Target: molybdopterin biosynthesis protein MoaE from Aspergillaceae.

Target sequence: MRVVEPPAGVRTALSKISSPNAGANILFLGTTRNSFEDRPVSTLSYTAYPPLALKTLSKIAEDAVTKHGLLGVVIGHRLGDVPIGESSIVIAVSAGHRGAAWRAGEEVLEECKEKAEIWKREVFVDGEGEWRANRDRDAEGKLKVVQG

Starting minibinder sequence: SPALLSPTLWIVVRPVTNKFGRKVPKTKLSVSVHASGPLTPAQEAEVRRVARQVREFQERKEKEEAEAEAAEQ

All structures and outcomes here were computed rather than measured, with each substitution judged by how a prediction rated the interface.

With V54A, the modelled interface deteriorated relative to the starting design. V54, in the binder's helix, had rested against target S58, whereas the alanine variant could not be placed reliably on the target. Removing two methyl groups may have left the helix poorly supported. The starting design remained the current lead.

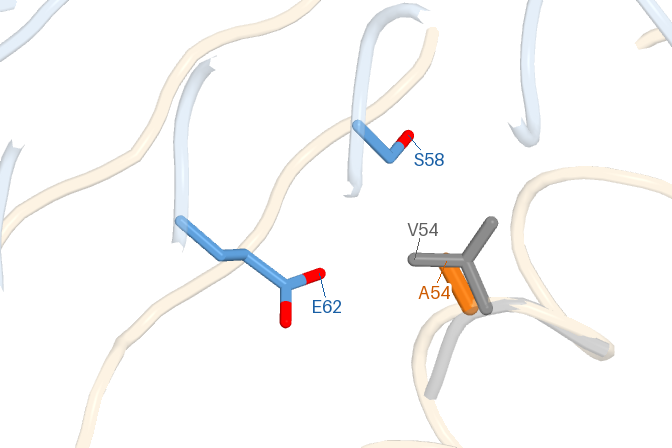
V54A near target S58 and E62, with the old side chain gray, the new one orange and target residues blue. Throughout, dashed lines are the polar contacts of just the one model drawn; the text counts only contacts that most of the models share.

K19A left the modelled interface about the same. Neither the lysine nor the alanine at this binder loop position touched the target consistently, so the positive charge seemed to contribute little. The substitution was not kept.

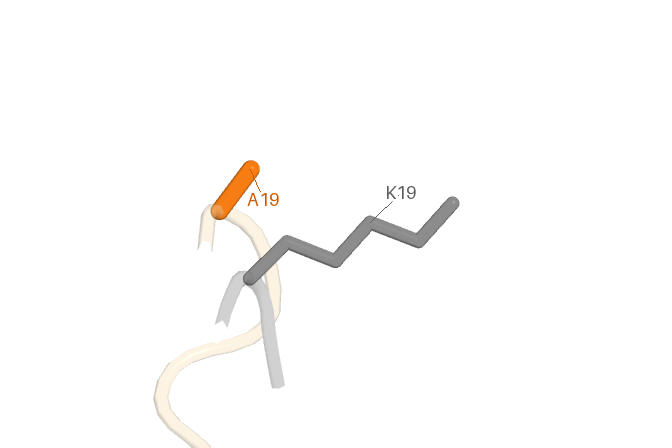
K19A, with no target residue near enough to be drawn.

V33A, in the binder's second strand, also made little difference to the modelled interface. Valine had lain against target L54, while alanine only grazed target L54 and S58. The binder repositioned: its E46 and V50 lost helix contacts, but its L9 gained target P50 and L57, perhaps compensating. The current lead kept valine.

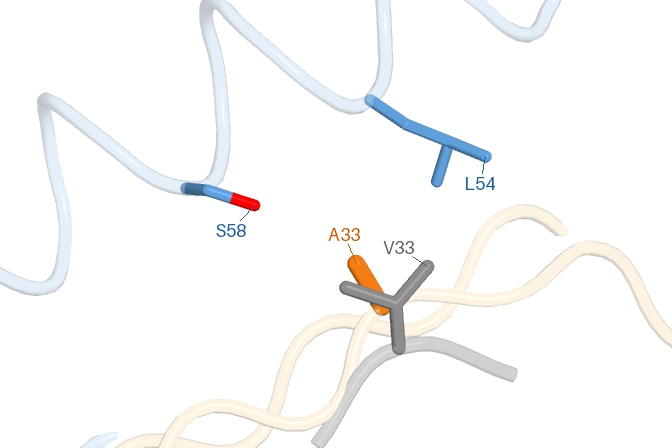
V33A beside target L54 and S58.

L9Q made the modelled interface deteriorate sharply. In the binder's first strand, L9 had contacted target L54 and L79 while its backbone hydrogen-bonded to that of target H77. The glutamine variant had no dependable docked position and was dropped. A polar amide is probably a poor fit between two leucines, where it would shed water without finding hydrogen-bond partners.

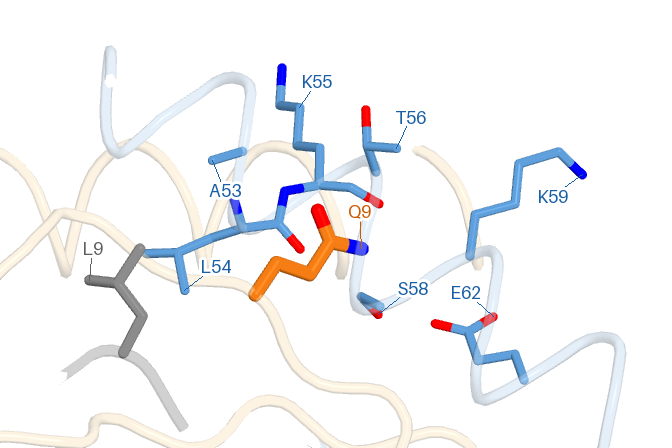
L9Q overlaid on the earlier design's pose, with target residues including L54, K55 and S58.

The modelled interface was essentially unchanged by T40S. This binder loop residue made no persistent contact with the target as either threonine or serine, which fits the indifference to losing a methyl group. The current lead stayed as it was.

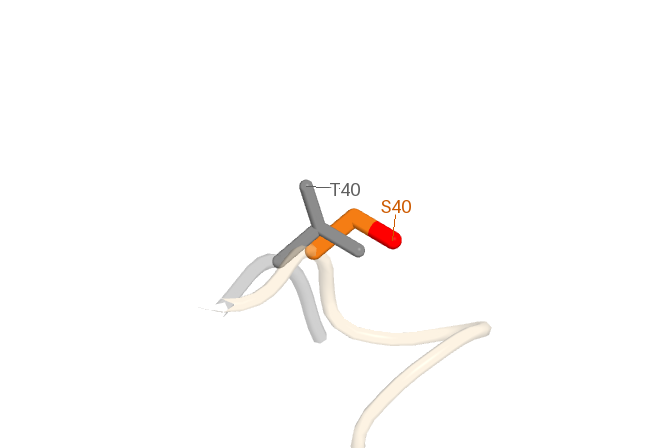
T40S with the old binder overlaid on the new pose and no target residue within drawing range.

P7R improved the modelled interface greatly. Proline in the binder's first strand had made a backbone hydrogen bond with target L79; arginine kept it and added side-chain contact with that leucine. The binder also resettled, its T27 hydrogen-bonding to target E62 and touching V65, and its P15 reaching target L70, though a few other contacts were lost. No salt bridge appeared for the arginine, so the gain may owe more to replacing proline, whose ring restricts the backbone and suits strands poorly. This design became the current lead.

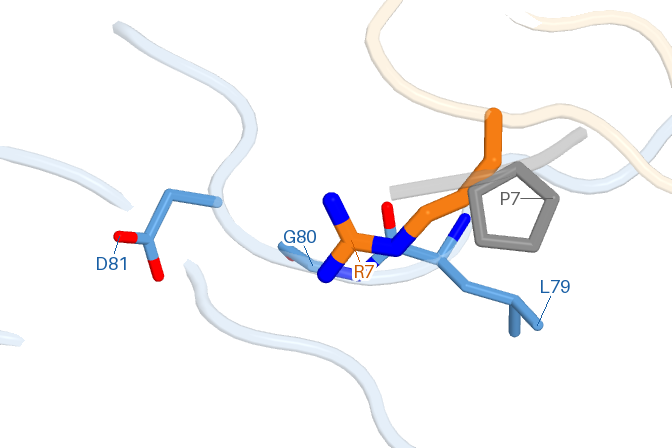
P7R alongside target L79, G80 and D81.

On that new background, V54L caused the modelled interface to deteriorate. Binder residue 54 now lay against target L54, and it did so as either valine or leucine. An unfavorable approach between binder E65 and target E62 even disappeared, so the contacts do not explain the result. With alanine also having fared worse, valine's size may matter. It was retained.

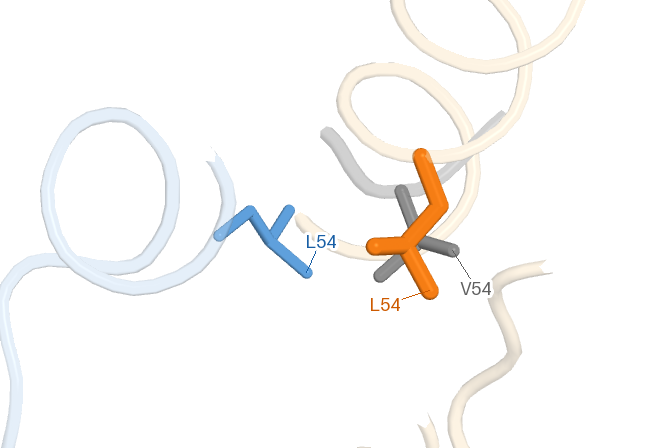
Binder substitution V54L next to target L54.

F57V brought a large deterioration in the modelled interface. From the binder's helix, the phenylalanine had covered target L54, K55 and S58; with valine, the prediction settled on no trustworthy arrangement. A short branched side chain probably cannot span that stretch of target helix as a broad aromatic ring can. The current lead kept F57.

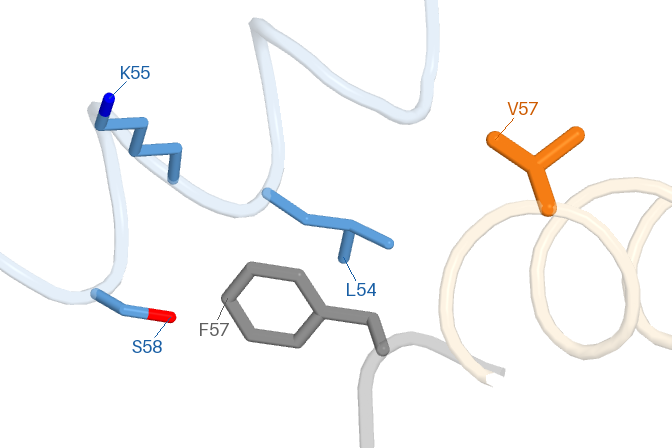
F57V superposed on the earlier design's pose, with target L54, K55 and S58.

The modelled interface deteriorated markedly with V31T. Valine in the binder's second strand had touched target L54, whereas threonine hydrogen-bonded to target E62. The binder moved, and its T8 lost contact with target G76, H77 and R78. The two side chains are similar in shape, so the new hydroxyl may have favored a position that compromised the first strand. The design was set aside.

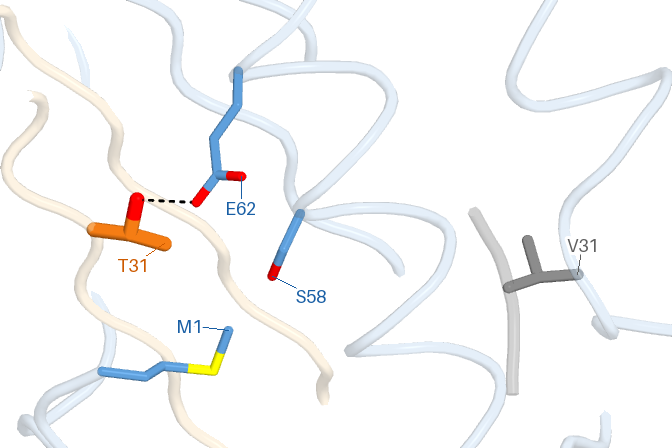
V31T with target M1, S58 and E62, the old binder superposed on the new pose.

L9I had no appreciable effect on the modelled interface. Isoleucine preserved the backbone hydrogen bond to target H77 and the contact with target L79, though it no longer reached target L54. Set against the glutamine result, this suggests that hydrophobic character matters more here than exact branching. Leucine stayed in the current lead.

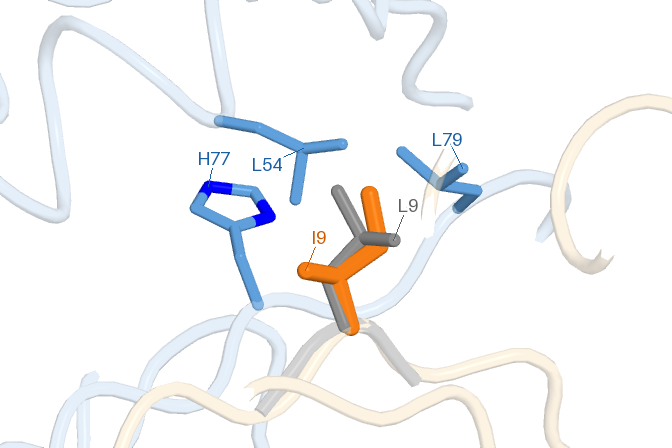
L9I with target L54, H77 and L79.

After L29R, the modelled interface deteriorated. Leucine in the binder's second strand had leaned on target S58, while arginine formed a salt bridge with target E62. Meanwhile, binder T27 lost its hydrogen bond to that glutamate, and binder F57 lost target S58. The new charge pair apparently did not make up for what it displaced, and it was not carried forward.

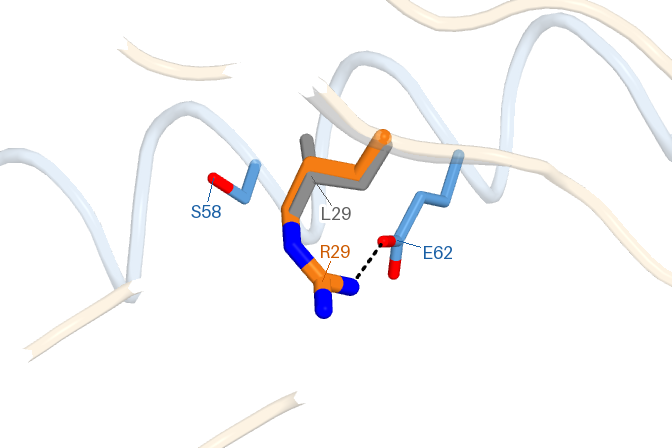
L29R near target S58 and E62.

V12A neither improved the modelled interface nor harmed it appreciably. Valine in the binder's first strand had contacted target K16 and V74, which alanine only brushed. Binder W10 picked up target K16 and I75, possibly covering for the smaller side chain. The current lead was unchanged.

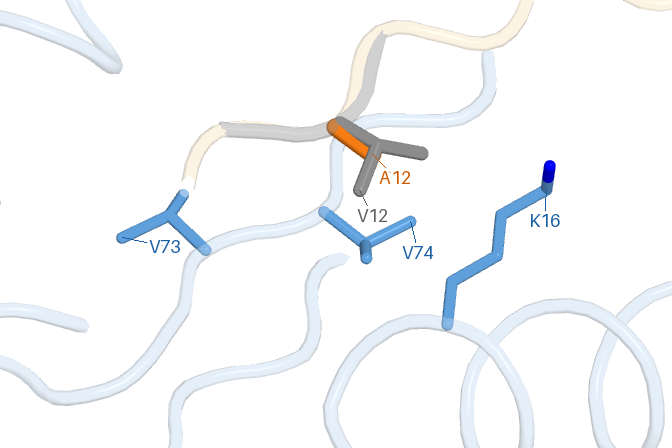
V12A beside target K16, V73 and V74.

With Q53V, the modelled interface held steady. Glutamine in the binder's helix had touched target P51, and valine touched both P50 and P51. A nonpolar side chain is a reasonable neighbor for proline rings, but the extra contact brought no evident benefit, and glutamine was kept.

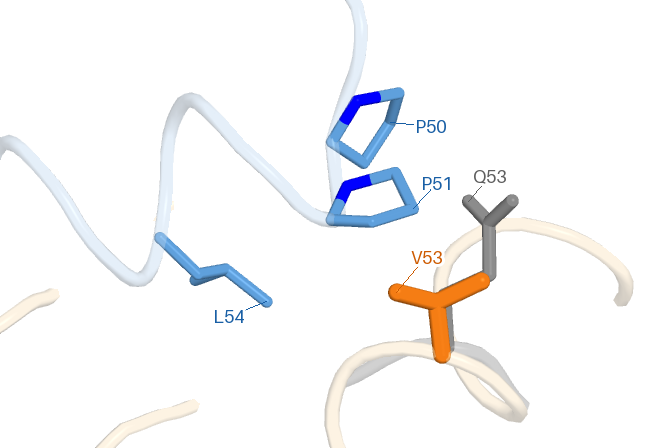
Q53V with target P50, P51 and L54.

T8Y improved the modelled interface. Threonine in the binder's first strand had lain over target G76, H77 and R78. Tyrosine held those contacts, extended to target A8 and V90, and hydrogen-bonded to the backbone of target S87. Binder L9 also gained target P50, while binder L29 and V31 lost contacts. More nonpolar surface against the target's strands may have helped. The current lead now carried P7R/T8Y.

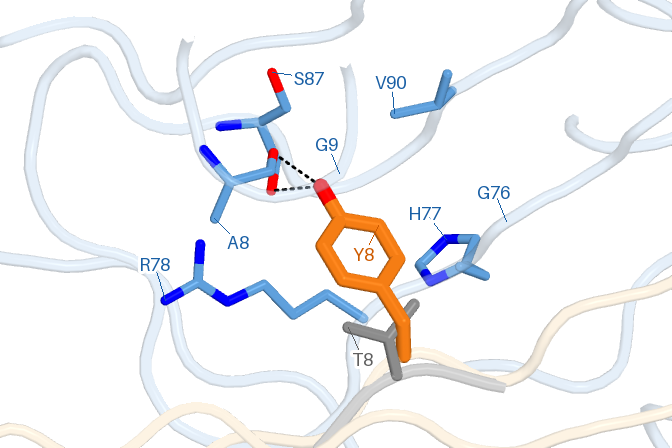
T8Y among target A8, G76, H77, R78, S87 and V90.

Y8V left the modelled interface roughly level with the current lead. Valine contacted only target G76 and R78, giving up the tyrosine's wider reach and its hydrogen bond to target S87. Those extras therefore seem dispensable. What both residues offer over threonine may simply be a more hydrophobic surface close to the strand. Tyrosine was retained.

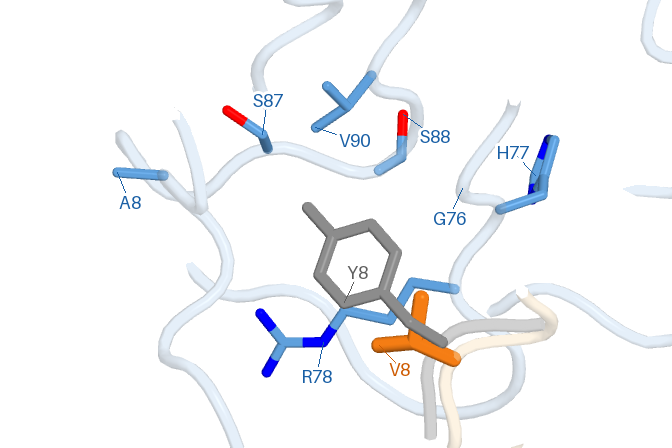
Y8V with target residues including G76, R78, S87 and V90.

Little changed in the modelled interface with V12I. Isoleucine maintained the valine's contacts with target K16 and V74 and added target A13. Since alanine had been tolerated too, this binder position appears insensitive to size among small and medium nonpolar residues. The substitution was not adopted.

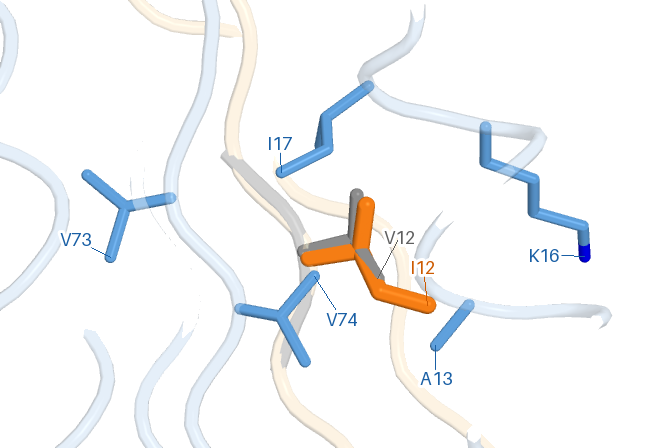
V12I near target A13, K16, I17, V73 and V74.

S6A led to a steep deterioration of the modelled interface. Serine, early in the binder's first strand, had touched and hydrogen-bonded to target R78, whereas alanine made only glancing contact with target L79 and G80. The binder shifted, and its Y8 came away from target A8, G76 and H77. The hydroxyl probably helps pin this end of the strand, and the current lead kept it.

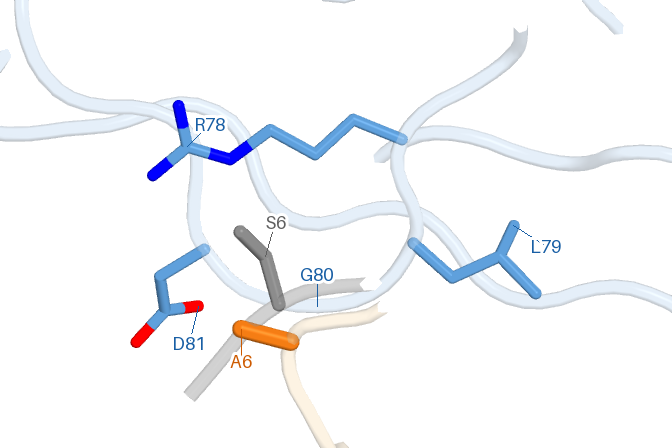
S6A alongside target R78, L79, G80 and D81.

Under V54I, the modelled interface deteriorated severely. Isoleucine in the binder's helix still met target L54, as valine had, but the binder was displaced: its S6 lost the hydrogen bond to target R78, and its L9 lost target P50 and L79. Alanine, leucine and isoleucine had each fared worse than valine, which suggests a closely fitted space. Valine stayed.

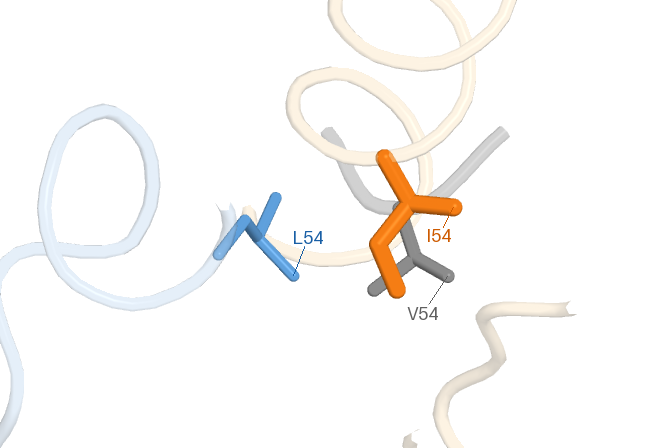
Binder substitution V54I against target L54.

L29A made the modelled interface deteriorate substantially. In the current lead this second-strand leucine only skimmed target L54 and S58, and alanine only skimmed target E62, so direct contacts explain little. The binder nonetheless moved, and its Y8 lost target G76, H77 and the hydrogen bond to S87. Since arginine was also unfavorable, leucine may support the binder's own packing. The substitution was discarded.

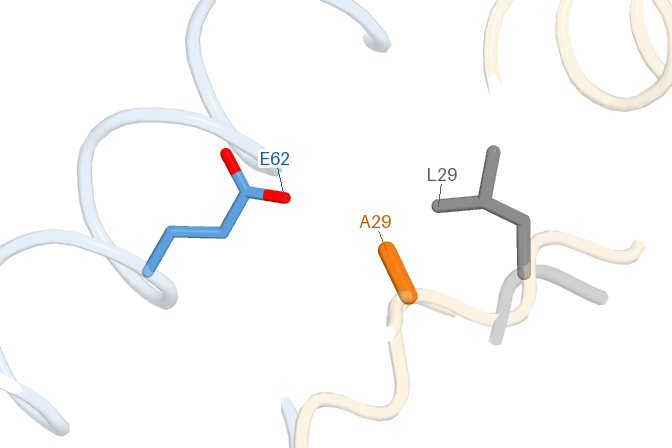
L29A near target E62, with the old binder overlaid on the new pose.

The best design overall was P7R/T8Y, whose modelled interface was confidently predicted and greatly improved over the start.

Its sequence: SPALLSRYLWIVVRPVTNKFGRKVPKTKLSVSVHASGPLTPAQEAEVRRVARQVREFQERKEKEEAEAEAAEQ

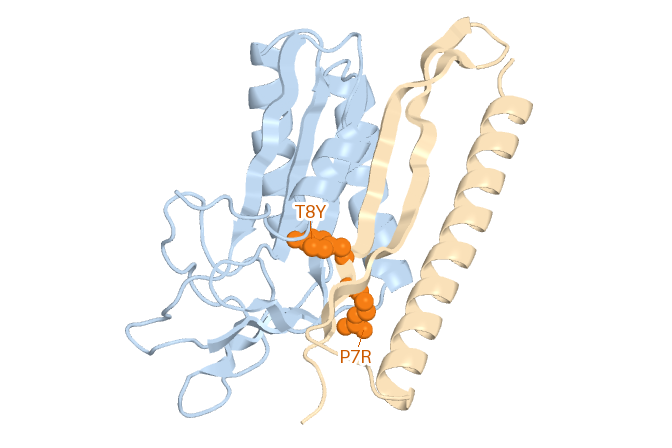
The whole final complex, with the target pale blue, the binder pale orange and side chains that differ from the start as orange spheres.

For this target, the predictions favor a binder strand that pairs with the target strand running from V73 to L79, through backbone hydrogen bonds from binder positions 7, 9, 11 and 13. Along that strand they favor serine at 6 to hydrogen-bond with target R78, arginine over proline at 7, tyrosine or valine at 8, and leucine or isoleucine at 9 near target L79. Binder W10, I11, V13 and P15 supplied further nonpolar contact, and R14 hydrogen-bonded to the backbone of target K16 and S18, although none of these was varied.

Against the target helix around L54 to S58, the predictions favor valine specifically at binder position 54 and a broad side chain such as phenylalanine at 57. They also favor leucine at 29 and valine at 31, even though neither made firm target contact in the best design. Binder positions 12, 19, 33, 40 and 53 tolerated the substitutions tried.

The predictions argue against polar replacements at binder positions 9 and 31, against trimming positions 6, 29 or 57, and against resizing position 54. Target E62 accepted a hydrogen bond from binder T27 and a salt bridge from binder K61 in the best design, but trading a hydrophobic residue at 29 or 31 for a new partner to that glutamate made the modelled interface deteriorate.